# Antibody replacements at a charged helix of a Nocardia protein

This site asks a binder to cover exposed nonpolar side chains while accommodating the charges around them. Proline, leucine and isoleucine share a helical stretch with two arginines, and nearby loops carry aspartates. The target was the Activator of Hsp90 ATPase homologue 1/2-like C-terminal domain-containing protein from Nocardia, and the binder was an antibody Fv. All structures and binding outcomes here came from computation, and none was measured.

Target sequence: MCDTATAIELDHYYPHPPEKVWRALTAPTLMAQWMMEPIGFEPLAGNTFEMRTRPMPGQDFSGHIHGEVLEAVAPELLRMTWNDARSDTPTGWIITWQLRPEGHGTRILFSHTGFAPDYPLMQRARSIMSPGWAAMLDNLDTVLTRAN

Starting design: VH: DVQLQESGPSLVKPSQTLSLTCSVTGDSITNDLWSWIRKFPGNRLEYMGYVLPEGGTEYNPSLKSRISITRDTSKNQYYLDLNSVTTEDTATYYCANLGDGYWGQGTLVTVSA VL: DIVLTQSPATLSVTPGNSVSLSCRASQSVRNYLHWYQQKSHESPRLLIKAATERASGIPSRFSGSGSGTDFTLSINSVETEDFGMYFCQQLYPFVITFGGGTKLEIK

This is the structural model for those sequences.
Amino acid sequence: MCDTATAIELDHYYPHPPEKVWRALTAPTLMAQWMMEPIGFEPLAGNTFEMRTRPMPGQDFSGHIHGEVLEAVAPELLRMTWNDARSDTPTGWIITWQLRPEGHGTRILFSHTGFAPDYPLMQRARSIMSPGWAAMLDNLDTVLTRAN
Amino acid sequence: DVQLQESGPSLVKPSQTLSLTCSVTGDSITNDLWSWIRKFPGNRLEYMGYVLPEGGTEYNPSLKSRISITRDTSKNQYYLDLNSVTTEDTATYYCANLGDGYWGQGTLVTVSA
Amino acid sequence: DIVLTQSPATLSVTPGNSVSLSCRASQSVRNYLHWYQQKSHESPRLLIKAATERASGIPSRFSGSGSGTDFTLSINSVETEDFGMYFCQQLYPFVITFGGGTKLEIK
């Protein structure tokens, strides 16, 4: 059913302790290996940061991300905004990384919320970005395996 | 470089199903929203519906009981089926992508006994 | 559904003069409004996207303005190839709707 039209929600298990997963999520040099290189990122509420990603086809999205950390509770929760740095119009998008210990490892509950269900270009964005986020979570598994 | 081409019958009898094909070149149909739009005599345009990159669909509520948009990603084609047509469905039918605003040339479909 | 009301229905102009075409939405569509041109026997051609952004290959005599509910397409120094129909299209919220059009014709 289309009750997920407002969000991307992903669930991924990592056989690594929460503190290790948290480090990979919040250290800029590690973030660059599985996602994209942040500029100015610190896992601290109120901190603003930028990232570069590929422009989205057919949408006026520059590929230059401006974000603000809304909440950071190590090693459990990271929440942030996600906007186009070249636009004055906020997306309303919120990214949430929730880490839960599970056995000897960690489960990440990932969400990207704020997709207007009645705006076709946001639904296009959701449809394109969902497999992109899933691929990044797979990349994180690889980075964690190599890291100590 | 995106090109869209409609194909299908130009004449359909009332109560039958109107079936059209849009062939897309220059982009994958998994990269954008792909739409059907029709223009009635008198130049009124009506947006019929679209298919998402992941395969989900949205339809104009006025057509929701009669419309189906499907696709074949291996052929890079998407399709319109409009059931139970009447003479009021006579129109020029266009396929189009939403993001960049490219339209096909249009195909006139006449519904007549 | 969002109703887009275009005015005037017909606009007669001598080539070389400038015109403005209006599109009014029944509720705010922010800047999610496109302008199209359609000449006889041709498919629609995108002119302006997001209320103000000229599409690739569109001459600079075309410009768009407005946001919310009140939008204008301006054509400075109309040329003979500009005669035809002009439609606005809103993209927020679904269902996507079109205006009734303005016919631009030679005076």
């Amino acid at each position: 059913m289309c009750d997920t039209a407002t969000a991307i929600e992903l669930d991924h298990y990592y056989p690594h302790p929460p503190e290790k997963v948290w480090r990979a999520l919040t250290a800029p040099t590690l973030m660059a290996q599985w996602m994209m290189e942040p500029i100015g990122f610190e896992p601290l509420a109120g901190n603003t940061f930028e990232m570069r990603t590929r422009p989205m086809p057919g949408q006026d999205f520059s590929g230059h991300i401006h974000g603000e950390v809304l909440e950071a509770v190590a090693p459990e929760l990271l929440r942030m905004t996600w906007n186009d740095a070249r636009s004055d119009t906020p997306t309303g998008w919120i990214i949430t990384w929730q880490l839960r210990p599970e056995g000897h490892g960690t489960r990440i509950l990932f969400s990207h919320t704020g997709f207007a269900p009645d705006y076709p270009l946001m639904q296009r964005a959701r449809s394109i970005m969902s497999p992109g986020w899933a691929a990044m979570l797979d990349n994180l598994d690889t980075v964690l395996t190599r890291a100590n | 470089d995106v090109q869209l081409q409609e194909s299908g019958p130009s004449l359909v009898k009332p109560s039958q199903t109107l079936s059209l094909t849009c062939s897309v070149t220059g982009d994958s149909i998994t990269n954008d929203l792909w739409s059907w739009i029709r223009k009635f005599p008198g130049n009124r345009l009506e947006y019929m519906g679209y298919v998402l990159p992941e395969g989900g669909t949205e339809y104009n509520p006025s057509l929701k009981s009669r419309i189906s948009i499907t696709r074949d990603t291996s052929k890079n084609q998407y399709y319109l089926d409009l059931n139970s047509v009447t003479t009021e469905d006579t129109a020029t039918y266009y396929c189009a992508n939403l993001g960049d605003g490219y339209w096909g040339q249009g195909t006139l479909v006449t519904v007549s006994a | 559904d969002i109703v887009l009301t275009q005015s005037p229905a017909t606009l007669s102009v001598t080539p070389g003069n400038s015109v403005s075409l209006s599109c009014r939405a029944s509720q705010s569509v922010r800047n999610y409004l496109h302008w199209y041109q359609q000449k006889s026997h041709e498919s629609p051609r995108l002119l302006i996207k997001a209320a103000t952004e000229r599409a690739s290959g569109i001459p600079s005599r075309f410009s768009g303005s407005g946001s919310g509910t009140d939008f204008t397409l301006s054509i400075n120094s109309v040329e003979t190839e500009d005669f035809g129909m002009y439609f606005c299209q809103q993209l927020y919220p679904f269902v996507i709707t079109f205006g009734g059009g303005t016919k631009l014709e030679i005076k």

Numbering is sequential along each chain. Antibody residues are labelled heavy or light, and unlabelled residues belong to the target.

At the start, heavy Leu33, heavy Tyr50, heavy Leu98 and light Ile96 surrounded target Pro120, while light Leu91 lay against Leu121. Heavy Asp32 formed a salt bridge with Arg124.

## Light Y92D + light F94L

The light Y92D + light F94L mutant ranked far worse than the starting design. Light Tyr92 had rested against Asp118 and Tyr119, and light Phe94 had shared a backbone hydrogen bond with Asp118. The mutant could not be placed reliably, so its contacts were unknown. Removing two aromatic rings may have left this loop poorly supported.

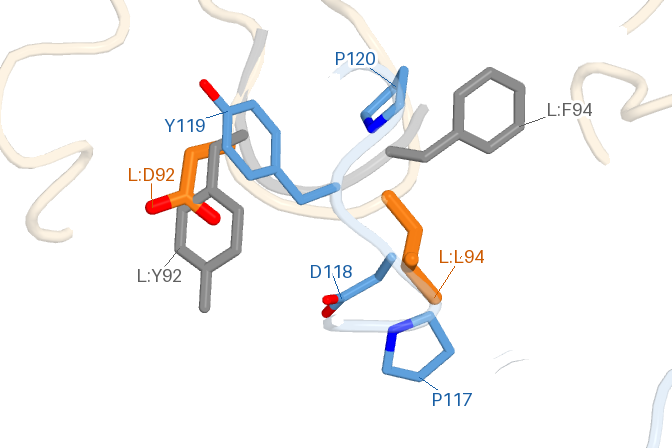
Light Y92D + light F94L overlaid on the earlier pose near target Asp118 and Tyr119, with old side chains gray, new ones orange and target residues blue. Here and below, any dashes link polar atoms that lie close in one sampled model; the text counts only contacts that most of the models share.

## Heavy L98V + light P93N

Heavy L98V + light P93N was predicted to be harmless, ranking about level with the start, which was retained. Heavy Val98 traded leucine's contacts with Pro120 and Leu121 for a backbone hydrogen bond to Arg124, and heavy Asp100 gained a salt bridge to that arginine. Light Asn93 met Asp118 as proline had. Polar gains may have offset nonpolar losses.

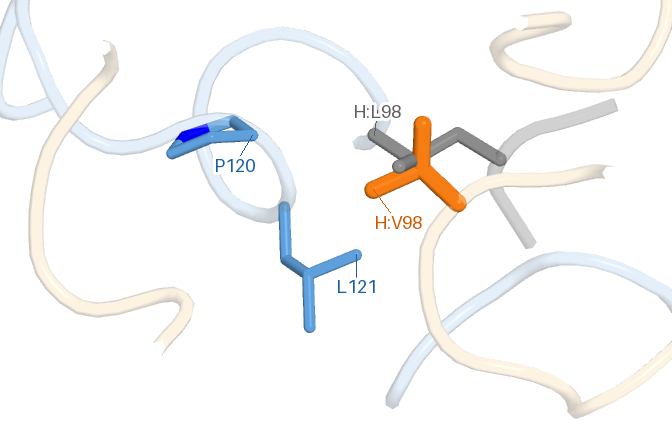
Heavy L98V beside target Pro120 and Leu121.

## Heavy G55D + light P93R

With heavy G55D + light P93R, the modelled interaction got stronger, and this became the best design so far. The pose shifted, with light Arg93 lying against Tyr119 where proline had met Asp118. Light Arg30 gained a salt bridge to Asp60, although some contacts with Pro120 and Leu121 were lost. Heavy Asp55, like the glycine, had no stable partner. Neither replacement could be credited alone.

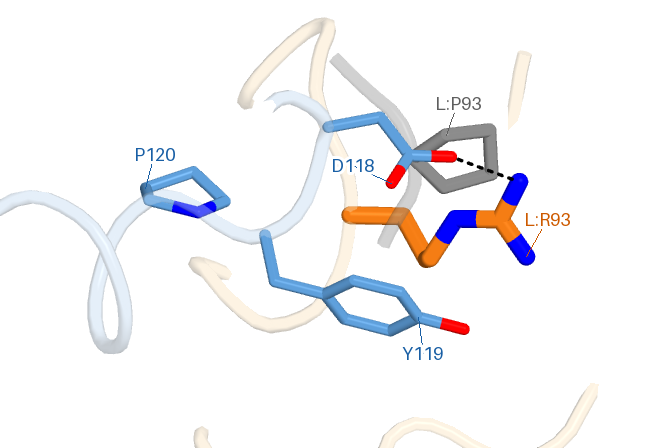
Light P93R beside target Asp118, Tyr119 and Pro120.

## Heavy P53S + light R93P

Heavy P53S + light R93P was predicted to be very harmful relative to the new best design. Heavy Ser53 lost proline's contact with Ser127, and light residue 93 returned from Tyr119 to Asp118. The antibody shifted, breaking the bridge between light Arg30 and Asp60. This was consistent with a useful role for light Arg93, though the heavy loop may also have needed proline's rigidity.

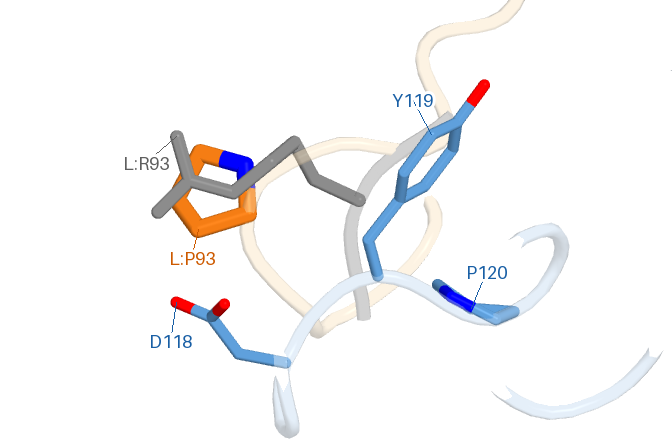
Light R93P near target Asp118, Tyr119 and Pro120.

## Heavy E54R + light N31Y

Heavy E54R + light N31Y ranked far worse than the best design so far. Heavy Glu54 had only grazed Thr4, as light Asn31 had Asp60, and no dependable pose emerged for the mutant. Such slight contacts did not explain the drop. Repulsion between the new arginine and target Arg126 was one possibility.

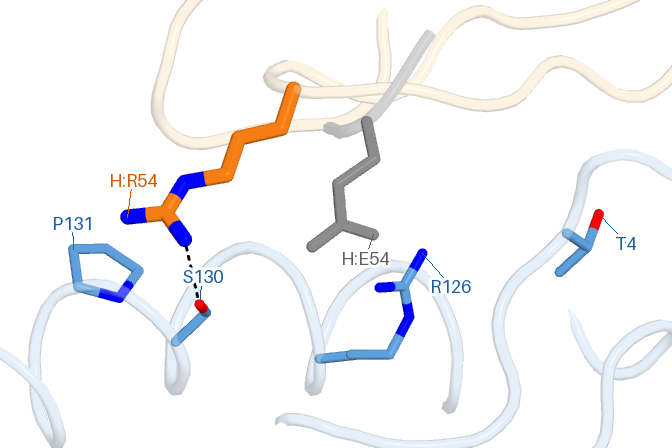
Heavy E54R with target Thr4, Arg126, Ser130 and Pro131.

## Heavy T30N + light L91F

The modelled interaction got weaker with heavy T30N + light L91F. Heavy Asn30 lost threonine's marginal contact with Ser127, while light Phe91 met Leu121 just as leucine had. The ring found no new partner, but these small differences left the cause unclear.

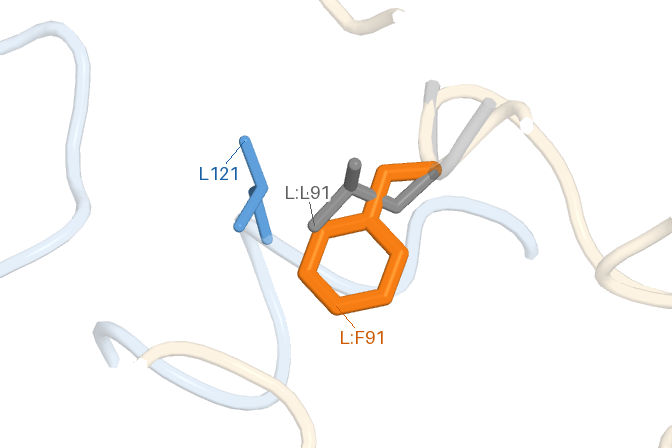
Light L91F beside target Leu121.

## Heavy G99L

Heavy G99L ranked better and was carried forward. Glycine had only brushed Gly58 and Arg124, whereas leucine reached Pro120, Leu121 and Arg124. Its branched side chain probably filled space between the nonpolar patch and arginine's hydrocarbon stem. As the pose adjusted, light Phe94 gained contact with Tyr119, heavy Tyr50 and heavy Leu98 left Pro120, and heavy Leu52 left Gln123. Here the net gain belonged to a single replacement.

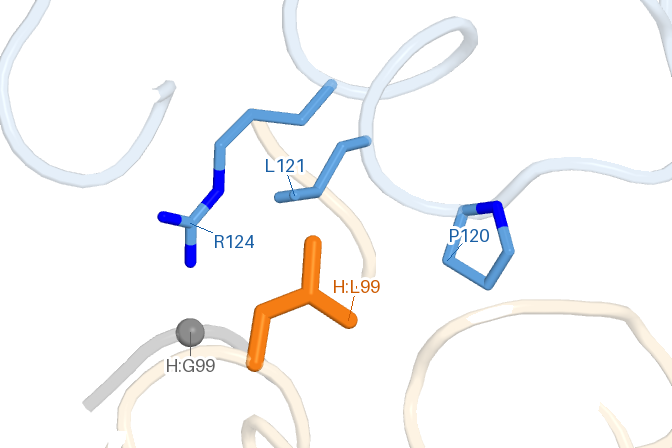
Heavy G99L near target Pro120, Leu121 and Arg124, with the old binder overlaid on the new pose.

## Heavy E58D + heavy D100S

Heavy E58D + heavy D100S made the modelled interaction much weaker. Heavy Ser100 gave up aspartate's salt bridge with Arg124, and heavy Leu99 came away from Pro120. Heavy Asp58 just reached Pro117, where glutamate had lacked a lasting contact. Losing a countercharge for Arg124 seemed the likelier cause, and a restored bridge from light Arg30 to Asp60 did not compensate.

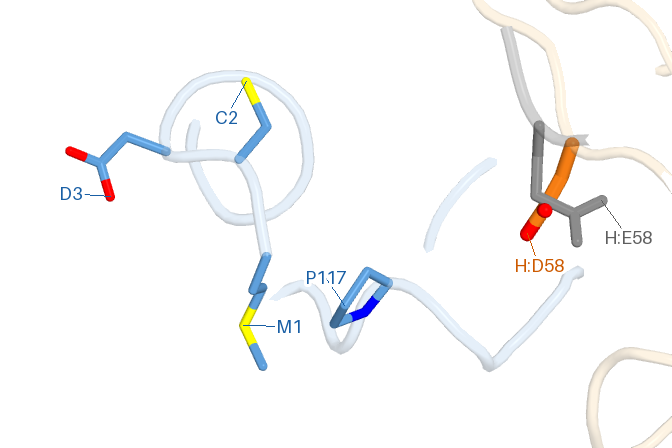
Heavy E58D with target Met1, Cys2, Asp3 and Pro117.

## Heavy L99Y + light L91M

The heavy L99Y + light L91M mutant ranked far worse. Heavy Tyr99 kept contact with Leu121 and Arg124 and hydrogen-bonded to the Gly58 backbone, but lost Pro120. Light Met91 met Leu121, whereas leucine had skimmed Pro120. The flat ring may have fitted less well than heavy Leu99, despite its added hydrogen bond.

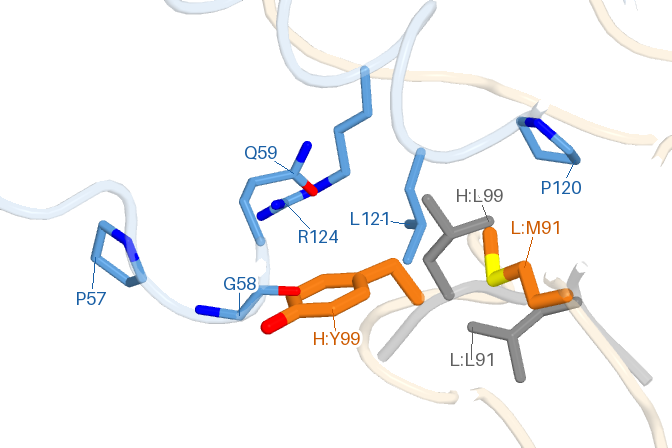
Heavy L99Y + light L91M among target Gly58, Pro120, Leu121 and Arg124.

## Heavy L99W

On its own, heavy L99W was predicted to be very harmful. Tryptophan touched the same residues as leucine, namely Pro120, Leu121 and Arg124. However, Arg124 lost its salt bridge with heavy Asp100 and its close contact with heavy Asp32, and heavy Leu33 left Gln123. The bulky ring probably disturbed the acidic partners around the arginine.

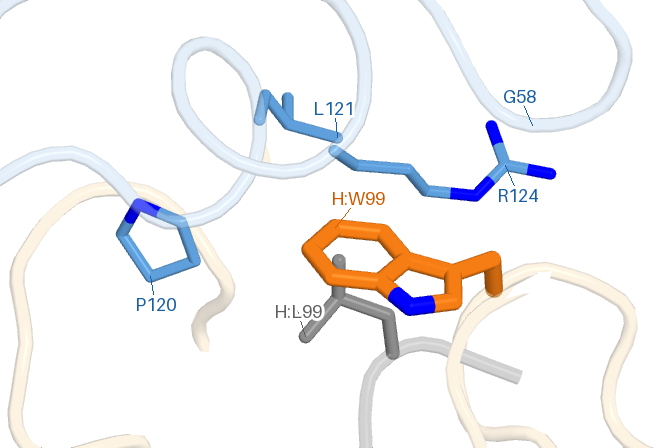
Heavy L99W beside target Gly58, Pro120, Leu121 and Arg124.

## Heavy L33V + light R93H

Heavy L33V + light R93H ranked far worse than the best design so far. Heavy Leu33 had covered Pro120 and Gln123, while light Arg93 had lain against Tyr119 and formed a salt bridge with Asp118. The mutant's placement was uncertain. Both new side chains were shorter, and histidine is mostly neutral, so reach and charge may both have mattered.

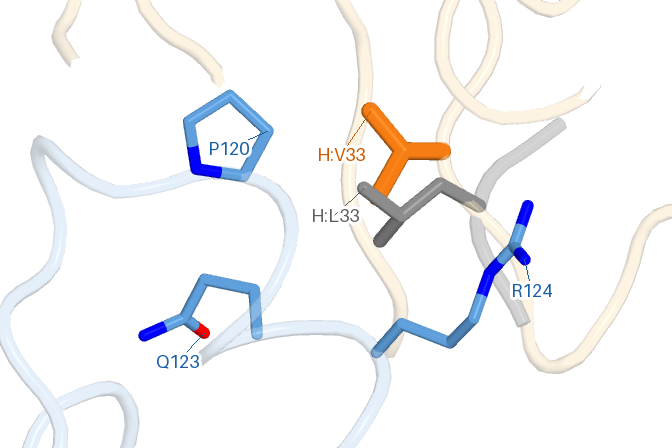
Heavy L33V near target Pro120, Gln123 and Arg124.

## Heavy E58F

Heavy E58F weakened the modelled interaction. Neither glutamate nor phenylalanine held a consistent target contact, yet the pose moved. The light chain gained contacts at Gln59 and Asp60, while light Phe94 lost Tyr119 and Pro120. The effect appeared indirect, and suggested that the lost contacts were worth more than the new ones.

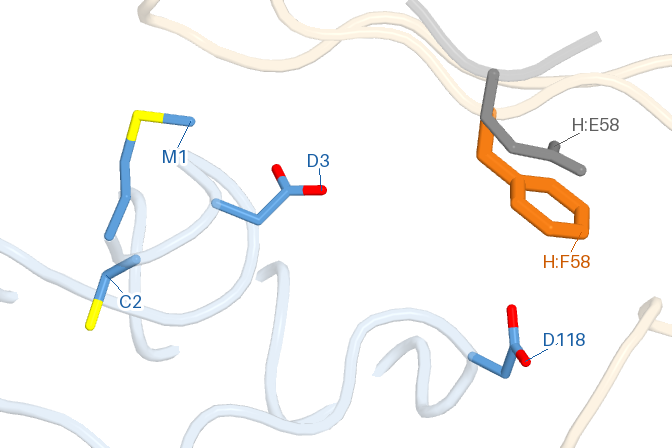
Heavy E58F with target Met1, Cys2, Asp3 and Asp118.

## Light L91Y + light Y92D

Light L91Y + light Y92D was predicted to be helpful, and both replacements were kept. Light Tyr91 settled against Leu121, where leucine had only grazed Pro120. Light Asp92 exchanged tyrosine's contact with Tyr119 for faint ones along Asp118 to Pro120. Elsewhere, heavy Asn31 and heavy Glu54 engaged Ser127, and light Tyr32 met Asp60.

Reaching Leu121 was not a sufficient explanation, since phenylalanine and methionine had also done so in lower-ranked pairs. Light Y92D had itself fared badly alongside light F94L, so the accompanying replacement or the background apparently mattered.

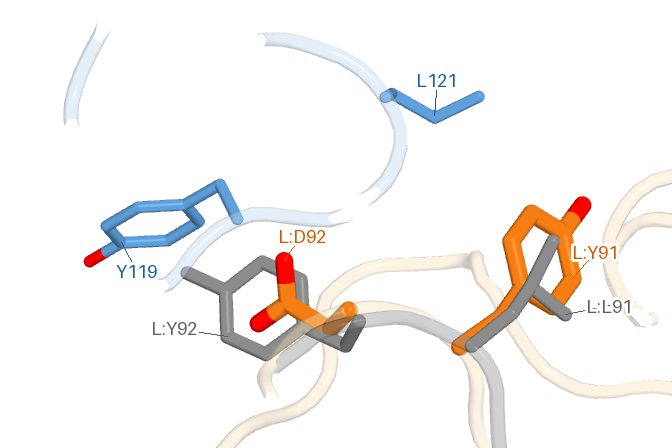
Light L91Y + light Y92D beside target Tyr119 and Leu121.

## Heavy N97S + light D92A

Against that design, heavy N97S + light D92A ranked worse. Light Ala92 kept aspartate's faint contacts, and heavy Ser97 lost asparagine's slight touch on Arg124. The pose shifted, removing the salt bridge from heavy Asp32 to Arg124 and the hydrogen bond from heavy Glu54 to Ser127. These losses may have outweighed new contacts with Pro120 and Arg124.

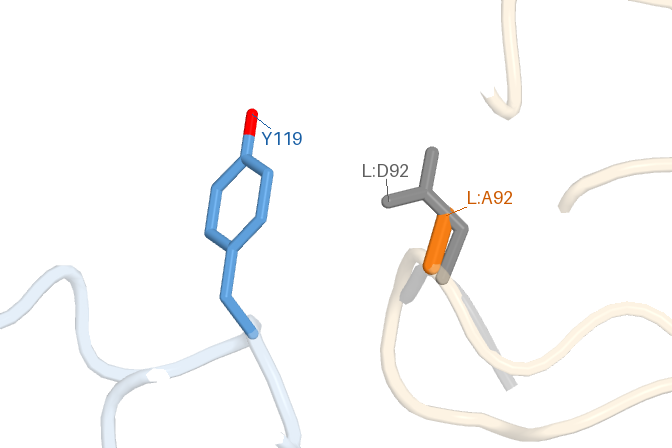
Light D92A beside target Tyr119.

## Heavy D55G + light R93P

Heavy D55G + light R93P, which restored two starting residues, was predicted to be harmful. Heavy Asp55 had by now acquired a salt bridge with Arg126, which glycine could not make. Light Pro93 retained arginine's contact with Tyr119, but in the shifted pose light Phe94 left that ring and heavy Asn31 left Ser127. The reversal supported the earlier pair without separating its members.

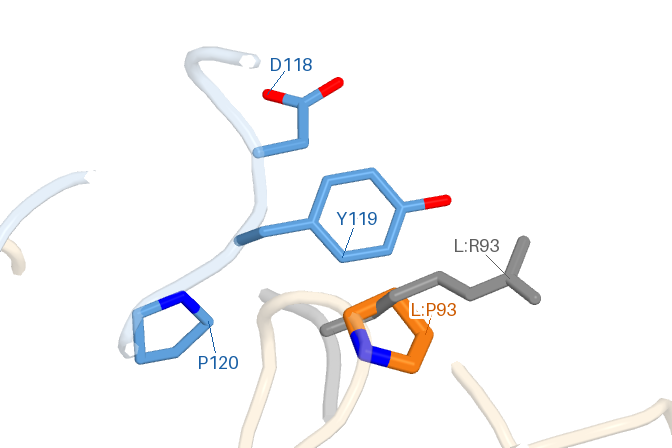
Light R93P with target Asp118, Tyr119 and Pro120.

## The final design and what the target wants

The best design overall carried heavy G55D + heavy G99L + light L91Y + light Y92D + light P93R. It ranked far better than the start, and its interface was predicted with confidence.

Final design: VH: DVQLQESGPSLVKPSQTLSLTCSVTGDSITNDLWSWIRKFPGNRLEYMGYVLPEDGTEYNPSLKSRISITRDTSKNQYYLDLNSVTTEDTATYYCANLLDGYWGQGTLVTVSA VL: DIVLTQSPATLSVTPGNSVSLSCRASQSVRNYLHWYQQKSHESPRLLIKAATERASGIPSRFSGSGSGTDFTLSINSVETEDFGMYFCQQYDRFVITFGGGTKLEIK

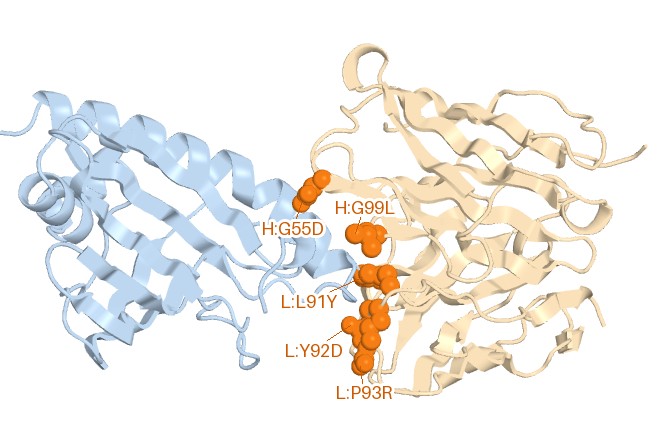
The whole final complex, with the target pale blue, the binder pale orange and side chains that differ from the start as orange spheres.

The predictions favored a nonpolar cover for Pro120 and Leu121. The clearest evidence was for a medium-sized aliphatic side chain, heavy Leu99. Heavy Leu33, light Phe94 and light Ile96 joined it at Pro120, while light Tyr32 and light Tyr91 covered Leu121.

Around that patch, they favored acids facing the arginines, with heavy Asp32 and heavy Asp100 at Arg124 and heavy Asp55 at Arg126. Heavy Asn31 and heavy Glu54 supplied hydrogen bonds to Ser127, light Arg93 laid a long side chain against Tyr119, and light Phe94 bonded to the Asp118 backbone. Support for these choices came from paired replacements or modelled contacts alone.

The predictions disfavored large rings at heavy 99 and phenylalanine at heavy 58. Less certainly, they argued against removing the heavy-chain acids facing the helix or shortening heavy Leu33. Above all, they favored filling the space beside Pro120 while keeping the salt bridges to Arg124 intact.